# Editing a minibinder against a bacterial DUF6922 protein

The target is a DUF6922 domain-containing protein from bacteria.

Target sequence: MAKIPKEWHQYFWEVDPQKVDTQKHAFYVLGRVLEFGDREAVRSARKIYGDRQIKELLLSTYSRGLSNQTIRRWQKVLKLKPEECKKIFSVRSKNPTWNY

Starting binder sequence: MSESIAEKIKEVDRLFEEIVLNGDDDSRQIVQFLSRILRKIRKRFGADSEVYIAFLELLIKVLKKGNITDEEFEKLLEEIDKILQ

In silico complex, binder last:
């Protein structure tokens, strides 16, 4: 089991961070760091998981955990194509009025 | 009444942790979303409000089954929209 860095424990409050595994809970950990992490934590998460996995997070139902602000930030950072950006919103919900 | 609220909060916290540790990836992300929404509702309406208490009860009903289906998530969004507009 690969434990998350102690510096990241402050980003987790639904779970004891000592029980979180960087591989088993990869998308959860990645999402928490992208949403709440400081610049250093985000840089480290990019190195550990890679931009391909961040794109997968954004383009799947796994983006449901992310705020719209974080999604829009990473659309720009990853230079996603317009059709990809449309996909993000459609996979999150059948209800197009969602903006949480 | 306050004991009932405290018990509901503890149960929601237990259920959140169970799903994060042992649920599927979709449900983990939904928990992250719901945790954020729960904090917003508490902040806006207060911890003693009927709205907050009712939302805790709704969460317990949905979460105690374990993994959260797309249908359940969409129903939660409808209720959240009514609360937060």
């Amino acid at each position: 089991m690969a434990k998350i860095p102690k510096e990241w424990h402050q980003y987790f409050w639904e779970v004891d961070p000592q029980k979180v595994d960087t591989q088993k809970h990869a998308f959860y950990v990645l999402g928490r760091v992208l949403e709440f992490g400081d610049r250093e934590a985000v840089r480290s998460a990019r190195k550990i998981y890679g931009d391909r996995q961040i794109k997968e997070l954004l383009l799947s139902t796994y983006s449901r955990g992310l705020s719209n602000q974080t999604i829009r930030r990473w659309q720009k950072v990853l230079k996603l194509k317009p059709e990809e950006c449309k996909k993000i919103f459609s996979v999150r919900s059948k209800n197009p009025t969602w903006n949480y | 009444m306050s004991e009932s609220i405290a018990e509901k909060i503890k149960e929601v916290d237990r259920l959140f942790e169970e799903i994060v540790l042992n649920g599927d990836d979709d449900s983990r992300q939904i928990v992250q979303f719901l945790s954020r929404i729960l904090r917003k509702i508490r902040k806006r309406f207060g911890a003693d409000s009927e709205v907050y208490i009712a939302f805790l009860e709704l969460l317990i009903k949905v979460l105690k089954k374990g993994n959260i289906t797309d249908e359940e998530f969409e129903k939660l969004l409808e209720e959240i929209d009514k609360i937060l507009q």

Every structure here, and every verdict on whether an edit strengthens, weakens or maintains binding, comes from computation and not from measurement.

1. With D26Y/S35V/D81W, predicted binding is weaker than for the starting design, which remains the parent. Binder Ser35 hydrogen-bonds to target Trp13 and Glu14, whereas valine, lacking a hydroxyl, only rests against them. Binder Trp81 gives up hydrogen bonds to target Asn95 and Tyr100 to lie on Pro96, and binder Tyr26 bonds to target Arg64 instead of Thr61. The lost polar contacts may outweigh the new packing.

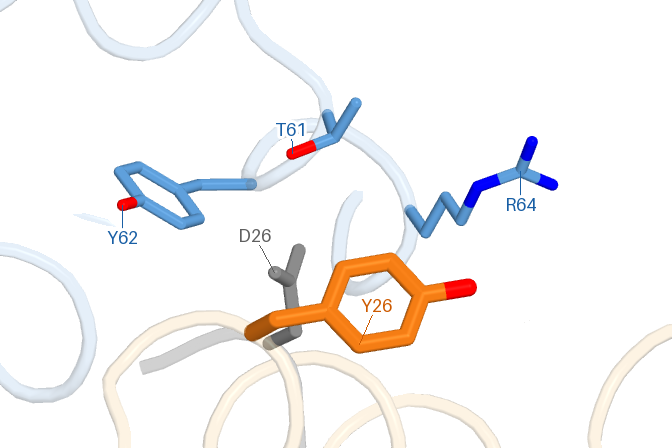
D26Y, with the old side chain in gray, the new one in orange, and target Thr61, Tyr62 and Arg64 in blue. Dashes in these pictures mark polar contacts in a single prediction; the text counts only contacts that most of the models share.

2. L21I/D25E/D26P leaves computed binding about level, and the parent stays. Binder Ile21 covers target Val15 and Lys19 as leucine does, while the binder's longer Glu25 reaches target Phe27 and the Tyr28 backbone. Binder Pro26 loses the hydrogen bond to target Thr61, so that bond seems either minor or compensated.

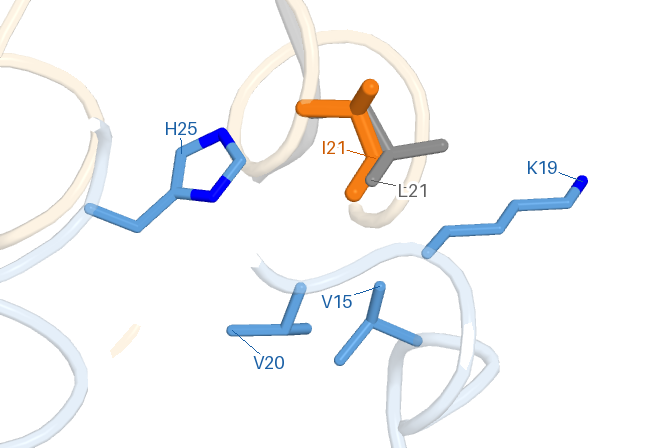
L21I beside target Val15, Lys19, Val20 and His25.

3. F16L/D26Y/E74D/L77F sharply decreases predicted affinity. The binder's shorter Asp74 no longer holds target Ser93 and Lys94, and binder position 77 leaves target Trp98 for Pro96, Thr97 and Tyr100. Binder Tyr26 only grazes target Arg64, while binder Leu16 still meets target Glu14. A poorer fit between the binder's fourth helix and the target's C-terminal segment is one plausible cause.

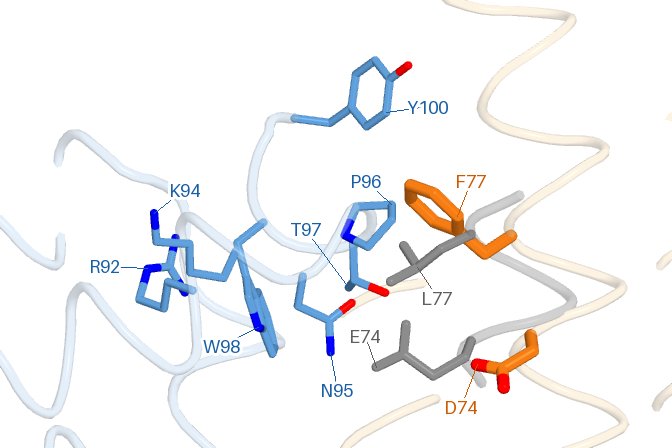
E74D/L77F with target Lys94, Pro96, Thr97, Trp98 and Tyr100.

4. The variant D25W/F33Y/R39M/L77Q is far inferior by the score. It yields no reliable binding geometry, so its contacts cannot be read. In the parent, binder Asp25 lies against target Tyr62, binder Arg39 against target Trp13, and binder Phe33 and Leu77 both against target Trp98. Making that last pair more polar may spoil a hydrophobic patch.

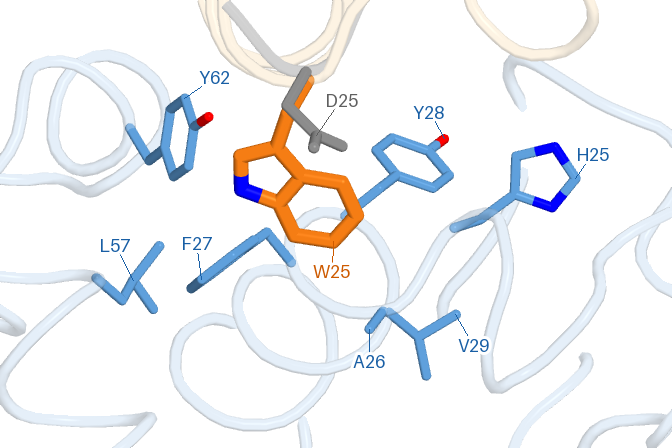
D25W laid onto the parent's pose, near target Phe27, Tyr28, Leu57 and Tyr62.

5. Computed binding goes up with E17Q/R36Q/L76A, which becomes the parent. Binder Arg36 bonds to the target backbone at Gly65 and Tyr100; the shorter, neutral glutamine settles against target Trp13 and Phe36, and may suit those aromatic rings better. Binder Gln17 stays on target Val15 but loses the bond to the Asp16 backbone. Binder position 76 has no lasting target contact either way. The binder's unedited Gln29 gains hydrogen bonds to the backbones of target Tyr28 and Tyr62, though no single edit can be credited.

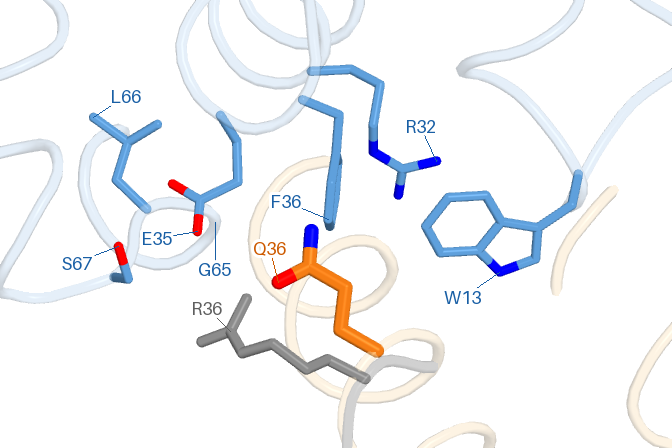
R36Q among target Trp13, Arg32, Phe36, Gly65 and Ser67.

6. I41V/F45L/D81S is expected to hurt binding greatly. In the parent, binder Ile41 presses on target Tyr100 and binder Phe45 brushes it, and neither smaller replacement keeps a stable contact. Binder Ser81 trades packing against target Pro96 for hydrogen bonds to Asn95 and Trp98. These apparently cannot offset the thinner hydrophobic cover around the target's last residue.

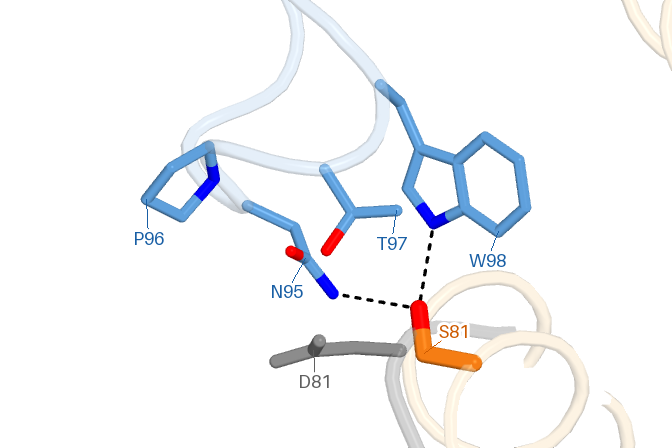
D81S next to target Asn95, Pro96, Thr97 and Trp98.

7. For D26P/S35R/L77F, predicted binding is much weaker. The binder cannot be placed with confidence, so only the old contacts offer clues. Arginine may be too large where binder Ser35 bonds to target Trp13 and Glu14, and phenylalanine may crowd the site of binder Leu77 on target Thr97 and Trp98. The proline, tolerated in variant 2, is a less likely cause.

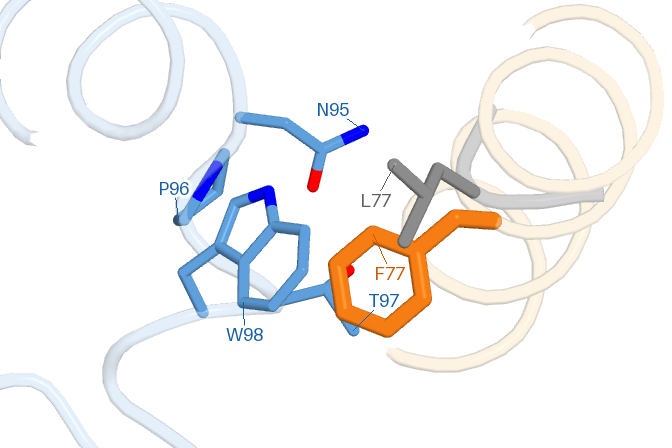
L77F superimposed on the parent's pose, with target Asn95, Pro96, Thr97 and Trp98.

8. Q32F/F33K/S35M/I41M sends computed binding steeply down. Binder Phe32 spreads across target Tyr28, Gly31, Tyr62 and their neighbours, but forfeits glutamine's bond to the Tyr28 backbone. Binder Lys33 puts a charge beside target Trp98, binder Met35 loses the hydrogen bonds to target Trp13 and Glu14, and binder Met41 shifts from target Tyr100 to Trp98. Broader contact probably cannot make up for mismatched chemistry.

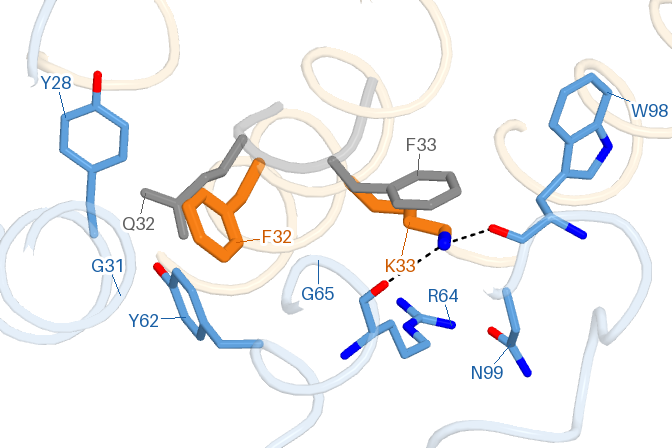
Q32F/F33K facing target Tyr28, Tyr62, Arg64, Gly65 and Trp98.

9. Predicted affinity increases with D13Y/Q32A/I37L/D81S, and all these edits pass into the new parent. Binder Tyr13 lies against target Glu14, which the aspartate scarcely reaches, so the edit may both add packing and remove repulsion between acids. Binder Ala32 keeps only a contact with target Tyr28, suggesting that a long side chain is unnecessary there. Binder Leu37 stays on target Tyr100, now joined by binder Arg44, while binder Ser81 leaves target Pro96 and just skims Asn95 and Thr97.

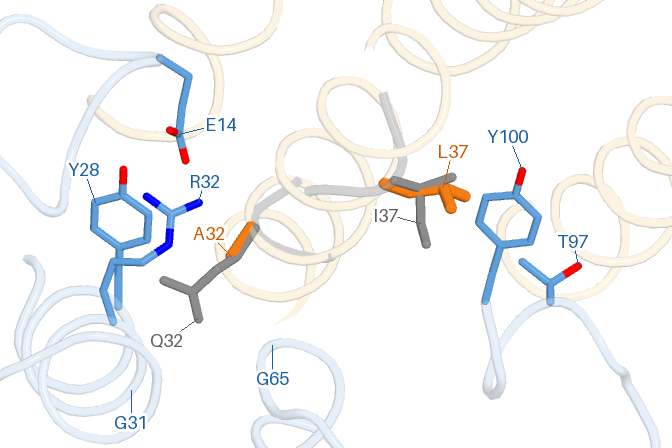
Q32A/I37L with target Tyr28, Arg32, Gly65 and Tyr100.

10. Y13F/F45Y/F73H is inferior to this parent by the score. The contacts do not explain why: binder Phe13 adds target Trp13, binder Tyr45 swaps packing on target Tyr100 for a hydrogen bond, and binder His73 keeps target Arg64 and Trp98 while bonding to the arginine. Possibly the new polar groups cost more to strip of water than their bonds return.

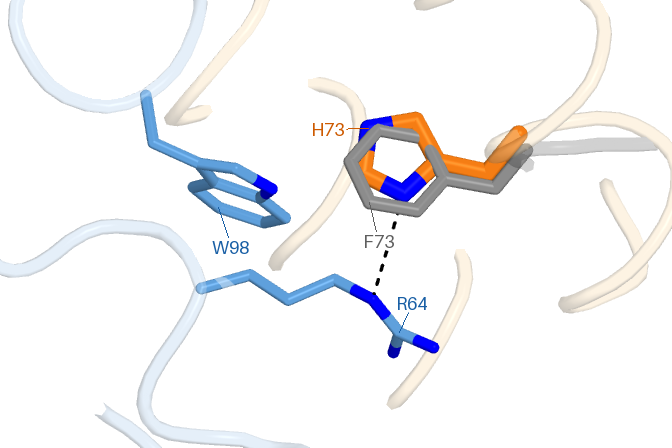
F73H beside target Arg64 and Trp98.

11. With F16V/I41T/E78M, predicted affinity decreases steeply. Binder Val16 still touches target Glu14, and binder Thr41 and Met78 lose only faint contacts, with target Tyr100 and Asn95 respectively. Contacts also rearrange at the binder's unedited Asp26 and Gln29, which hints that shrinking hydrophobic side chains changes how the helices sit.

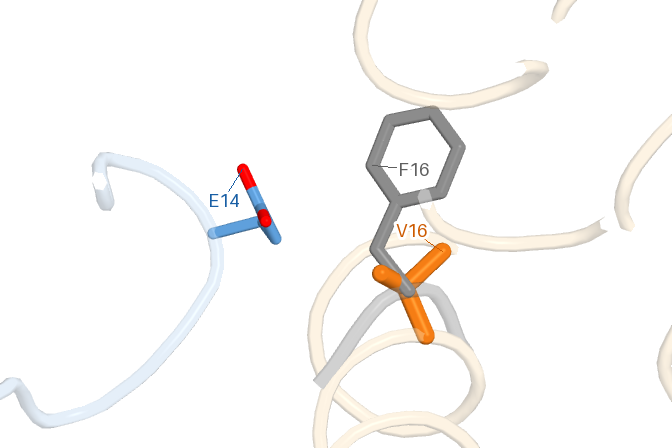
F16V next to target Glu14.

12. D25Y/Q29T/R39E/K40E makes predicted binding far weaker. Binder Gln29 bonds to the backbones of target Tyr28 and Tyr62, whereas the shorter threonine merely touches Tyr62. Binder Glu40 loses lysine's hold on target Tyr100, perhaps because the chain's terminal carboxylate repels an acid. Binder Tyr25 moves from target Tyr62 to Phe27, and binder Glu39 remains on target Trp13.

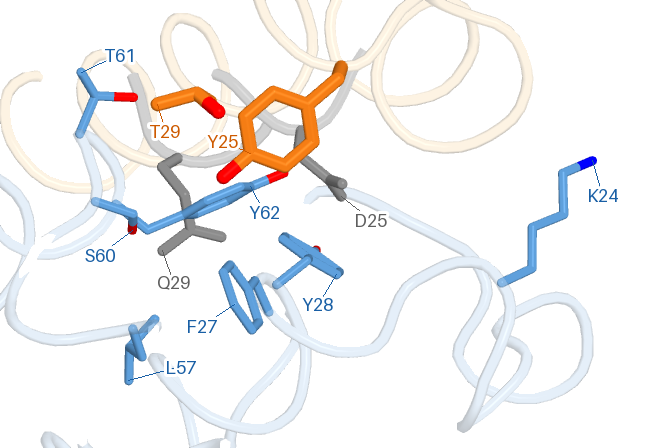
D25Y/Q29T near target Phe27, Tyr28, Thr61 and Tyr62.

13. Computed binding goes far down for Q17Y/Q36N/F45V/F73V. The valines lose the contacts that binder Phe45 makes with target Tyr100 and binder Phe73 makes with target Arg64 and Trp98. Binder Asn36 keeps target Trp13 but not Phe36 or the bond to Arg32, and binder Tyr17 leans on target Asp16 without bonding to its backbone. Lost reach is a likely theme, since three of the side chains get shorter.

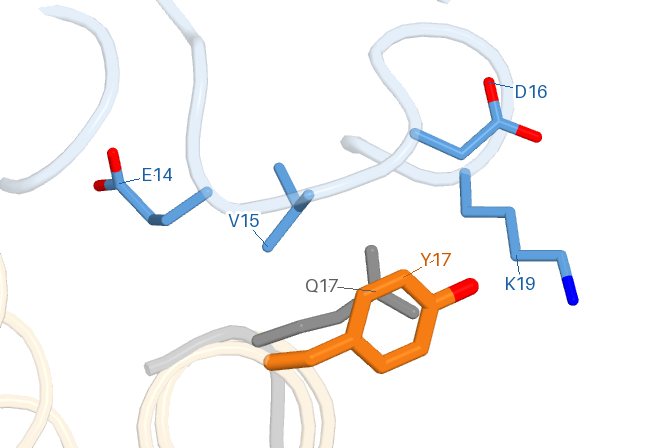
Q17Y alongside target Glu14, Val15, Asp16 and Lys19.

14. Predicted affinity is essentially unchanged by D26S/R39G/R44H, and the parent is kept. Binder Ser26 drops the hydrogen bond to target Thr61, binder Gly39 leaves target Trp13, and binder His44 hardly reaches target Tyr100. These contacts seem to contribute little, however convincing they look in a structure.

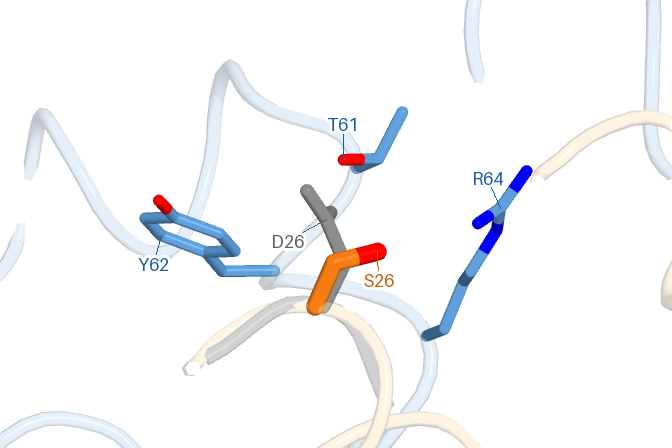
D26S with target Thr61, Tyr62 and Arg64.

15. R28N/R39K/F45Y/E78D is expected to hurt. Binder Asn28 keeps target Tyr28 but loses His25, and the backbone of binder Leu21 stops bonding to target Lys24 and His25. Binder Lys39 stays on target Trp13. New hydrogen bonds from binder Tyr45 and Asp78, to target Tyr100 and Asn95 respectively, seem insufficient to repay the looser hold on the target's His25 loop and the lost phenylalanine packing.

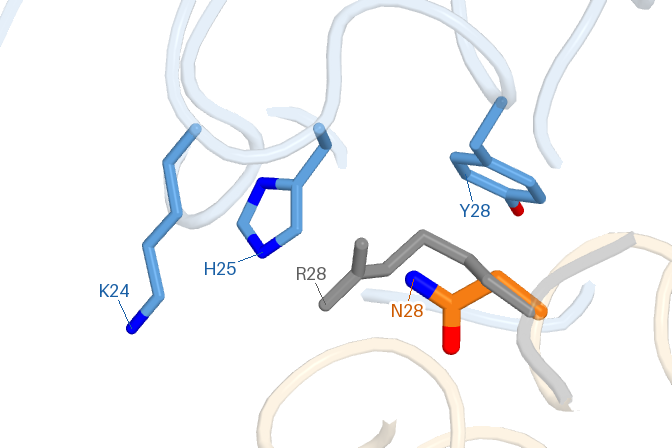
R28N facing target Lys24, His25 and Tyr28.

16. Predicted binding is weaker with D25F/Q29L/L77S. Binder Phe25 and Leu29 both lie on target Phe27 and Tyr62, but leucine cannot form glutamine's hydrogen bonds to the backbone there. Binder Ser77 bonds to target Asn95 while giving up Thr97 and Trp98. The chemistry may be reversed at both sites, with a nonpolar group replacing a useful amide and a hydroxyl replacing useful packing.

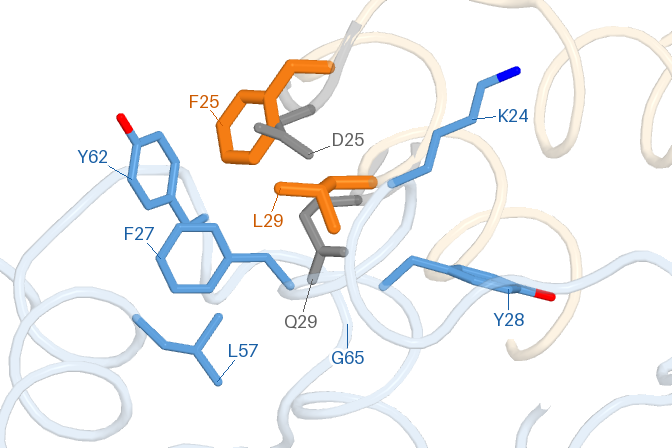
D25F/Q29L among target Phe27, Tyr28, Leu57 and Tyr62.

17. F16T/V20S/R28L/K40I proves greatly inferior by the score. Binder Val20 fits against target Val15 and Tyr28, whereas serine makes only glancing contacts. Binder Ile40 touches target Tyr100 without lysine's hydrogen bond to its backbone. These losses may matter most, since binder Leu28 retains target His25 and Tyr28, and binder Thr16, though much smaller than phenylalanine, adds a bond to the target's Glu14 backbone.

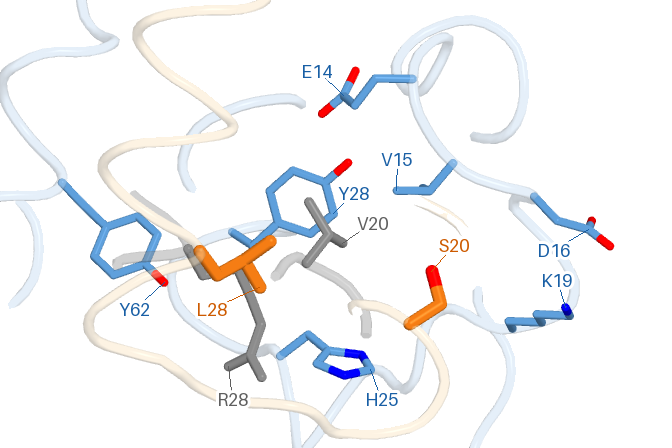
V20S/R28L near target Val15, Lys19, His25 and Tyr28.

18. L21W/R39S/R44W/L84Y brings a large decrease in predicted affinity. Binder Trp21 touches more of the target but loses the backbone-mediated bonds to target Lys24 and His25. Binder Trp44 leaves target Tyr100, as does binder Tyr84, which turns to target Trp98, and binder Ser39 only skims target Trp13. Since variant 14 tolerates weaker contacts at binder positions 39 and 44, the added aromatic bulk is the likelier problem.

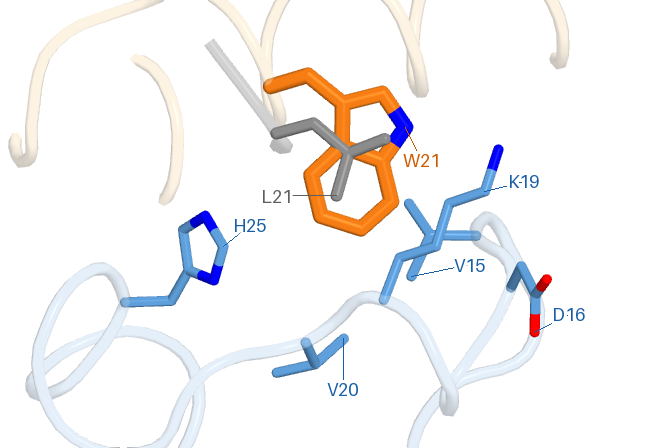
L21W beside target Val15, Asp16, Lys19, Val20 and His25.

19. Computed binding goes down with I41M/F45Y/D70E. Binder Glu70 preserves the salt bridge to target Arg64, but binder Tyr45 loses target Tyr100, and the light contact of binder position 41 moves from target Tyr100 to Trp98. Every variant carrying F45Y falls behind its parent, which casts suspicion on that edit without isolating it.

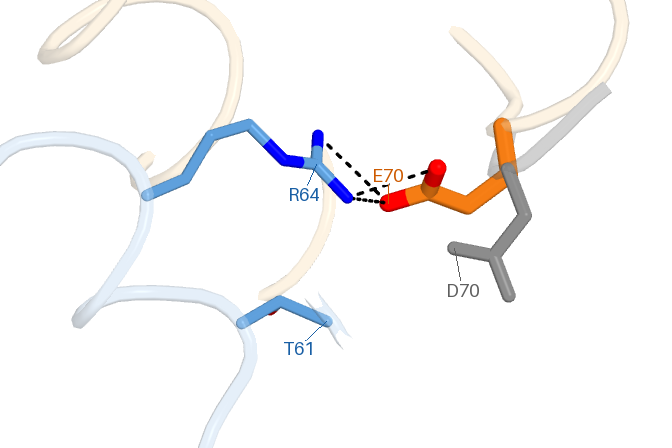
D70E with target Thr61 and Arg64.

The best design overall is variant 9, which combines E17Q/R36Q/L76A with D13Y/Q32A/I37L/D81S. It is far superior to the starting design by the score, and its interface is predicted with confidence.

Final binder sequence: MSESIAEKIKEVYRLFQEIVLNGDDDSRQIVAFLSQLLRKIRKRFGADSEVYIAFLELLIKVLKKGNITDEEFEKALEEISKILQ

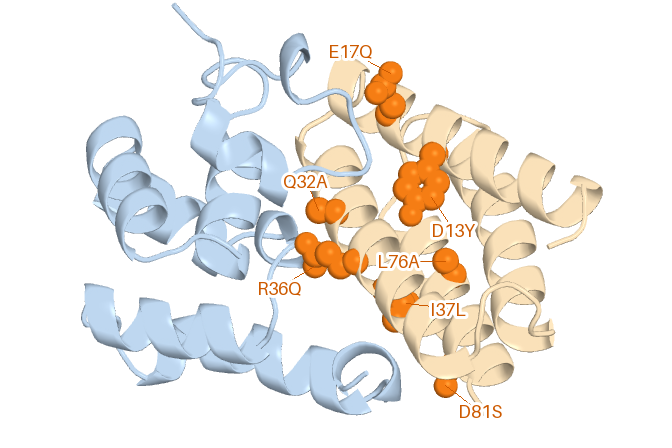
The whole final complex, with the target in pale blue, the binder in pale orange, and side chains that differ from the start as orange spheres.

The predictions favor a binder whose second helix carries well-placed, neutral side chains, although edits always come in groups and each preference is therefore an inference. Binder Gln29 offers an amide to the backbones of target Tyr28 and Tyr62, and a small alanine suffices at binder position 32. Binder Ser35 supplies a compact hydroxyl for target Trp13 and Glu14, while binder Gln36 is long enough to span target Trp13, Phe36 and Arg32.

On either side, the predictions favor hydrophobic packing. From the first helix, binder Tyr13 and Phe16 lay rings against target Glu14, and binder Val20 and Leu21 cover target Val15. Target Trp98 is best met by binder Phe33, Phe73 and Leu77, and target Tyr100 by binder Leu37, Phe45 and Leu84, with binder Ile41 close by and binder Lys40 bonding to the target backbone. An acid at binder position 70 pairs with target Arg64, though no variant tests its removal.

Binder positions 26, 39 and 44 appear to leave some freedom. The predictions disfavor shrinking the binder's interface phenylalanines or making them polar, removing the hydrogen bonds of binder Gln29, Ser35 or Lys40, and putting large rings in place of binder Leu21, Leu77 or Leu84.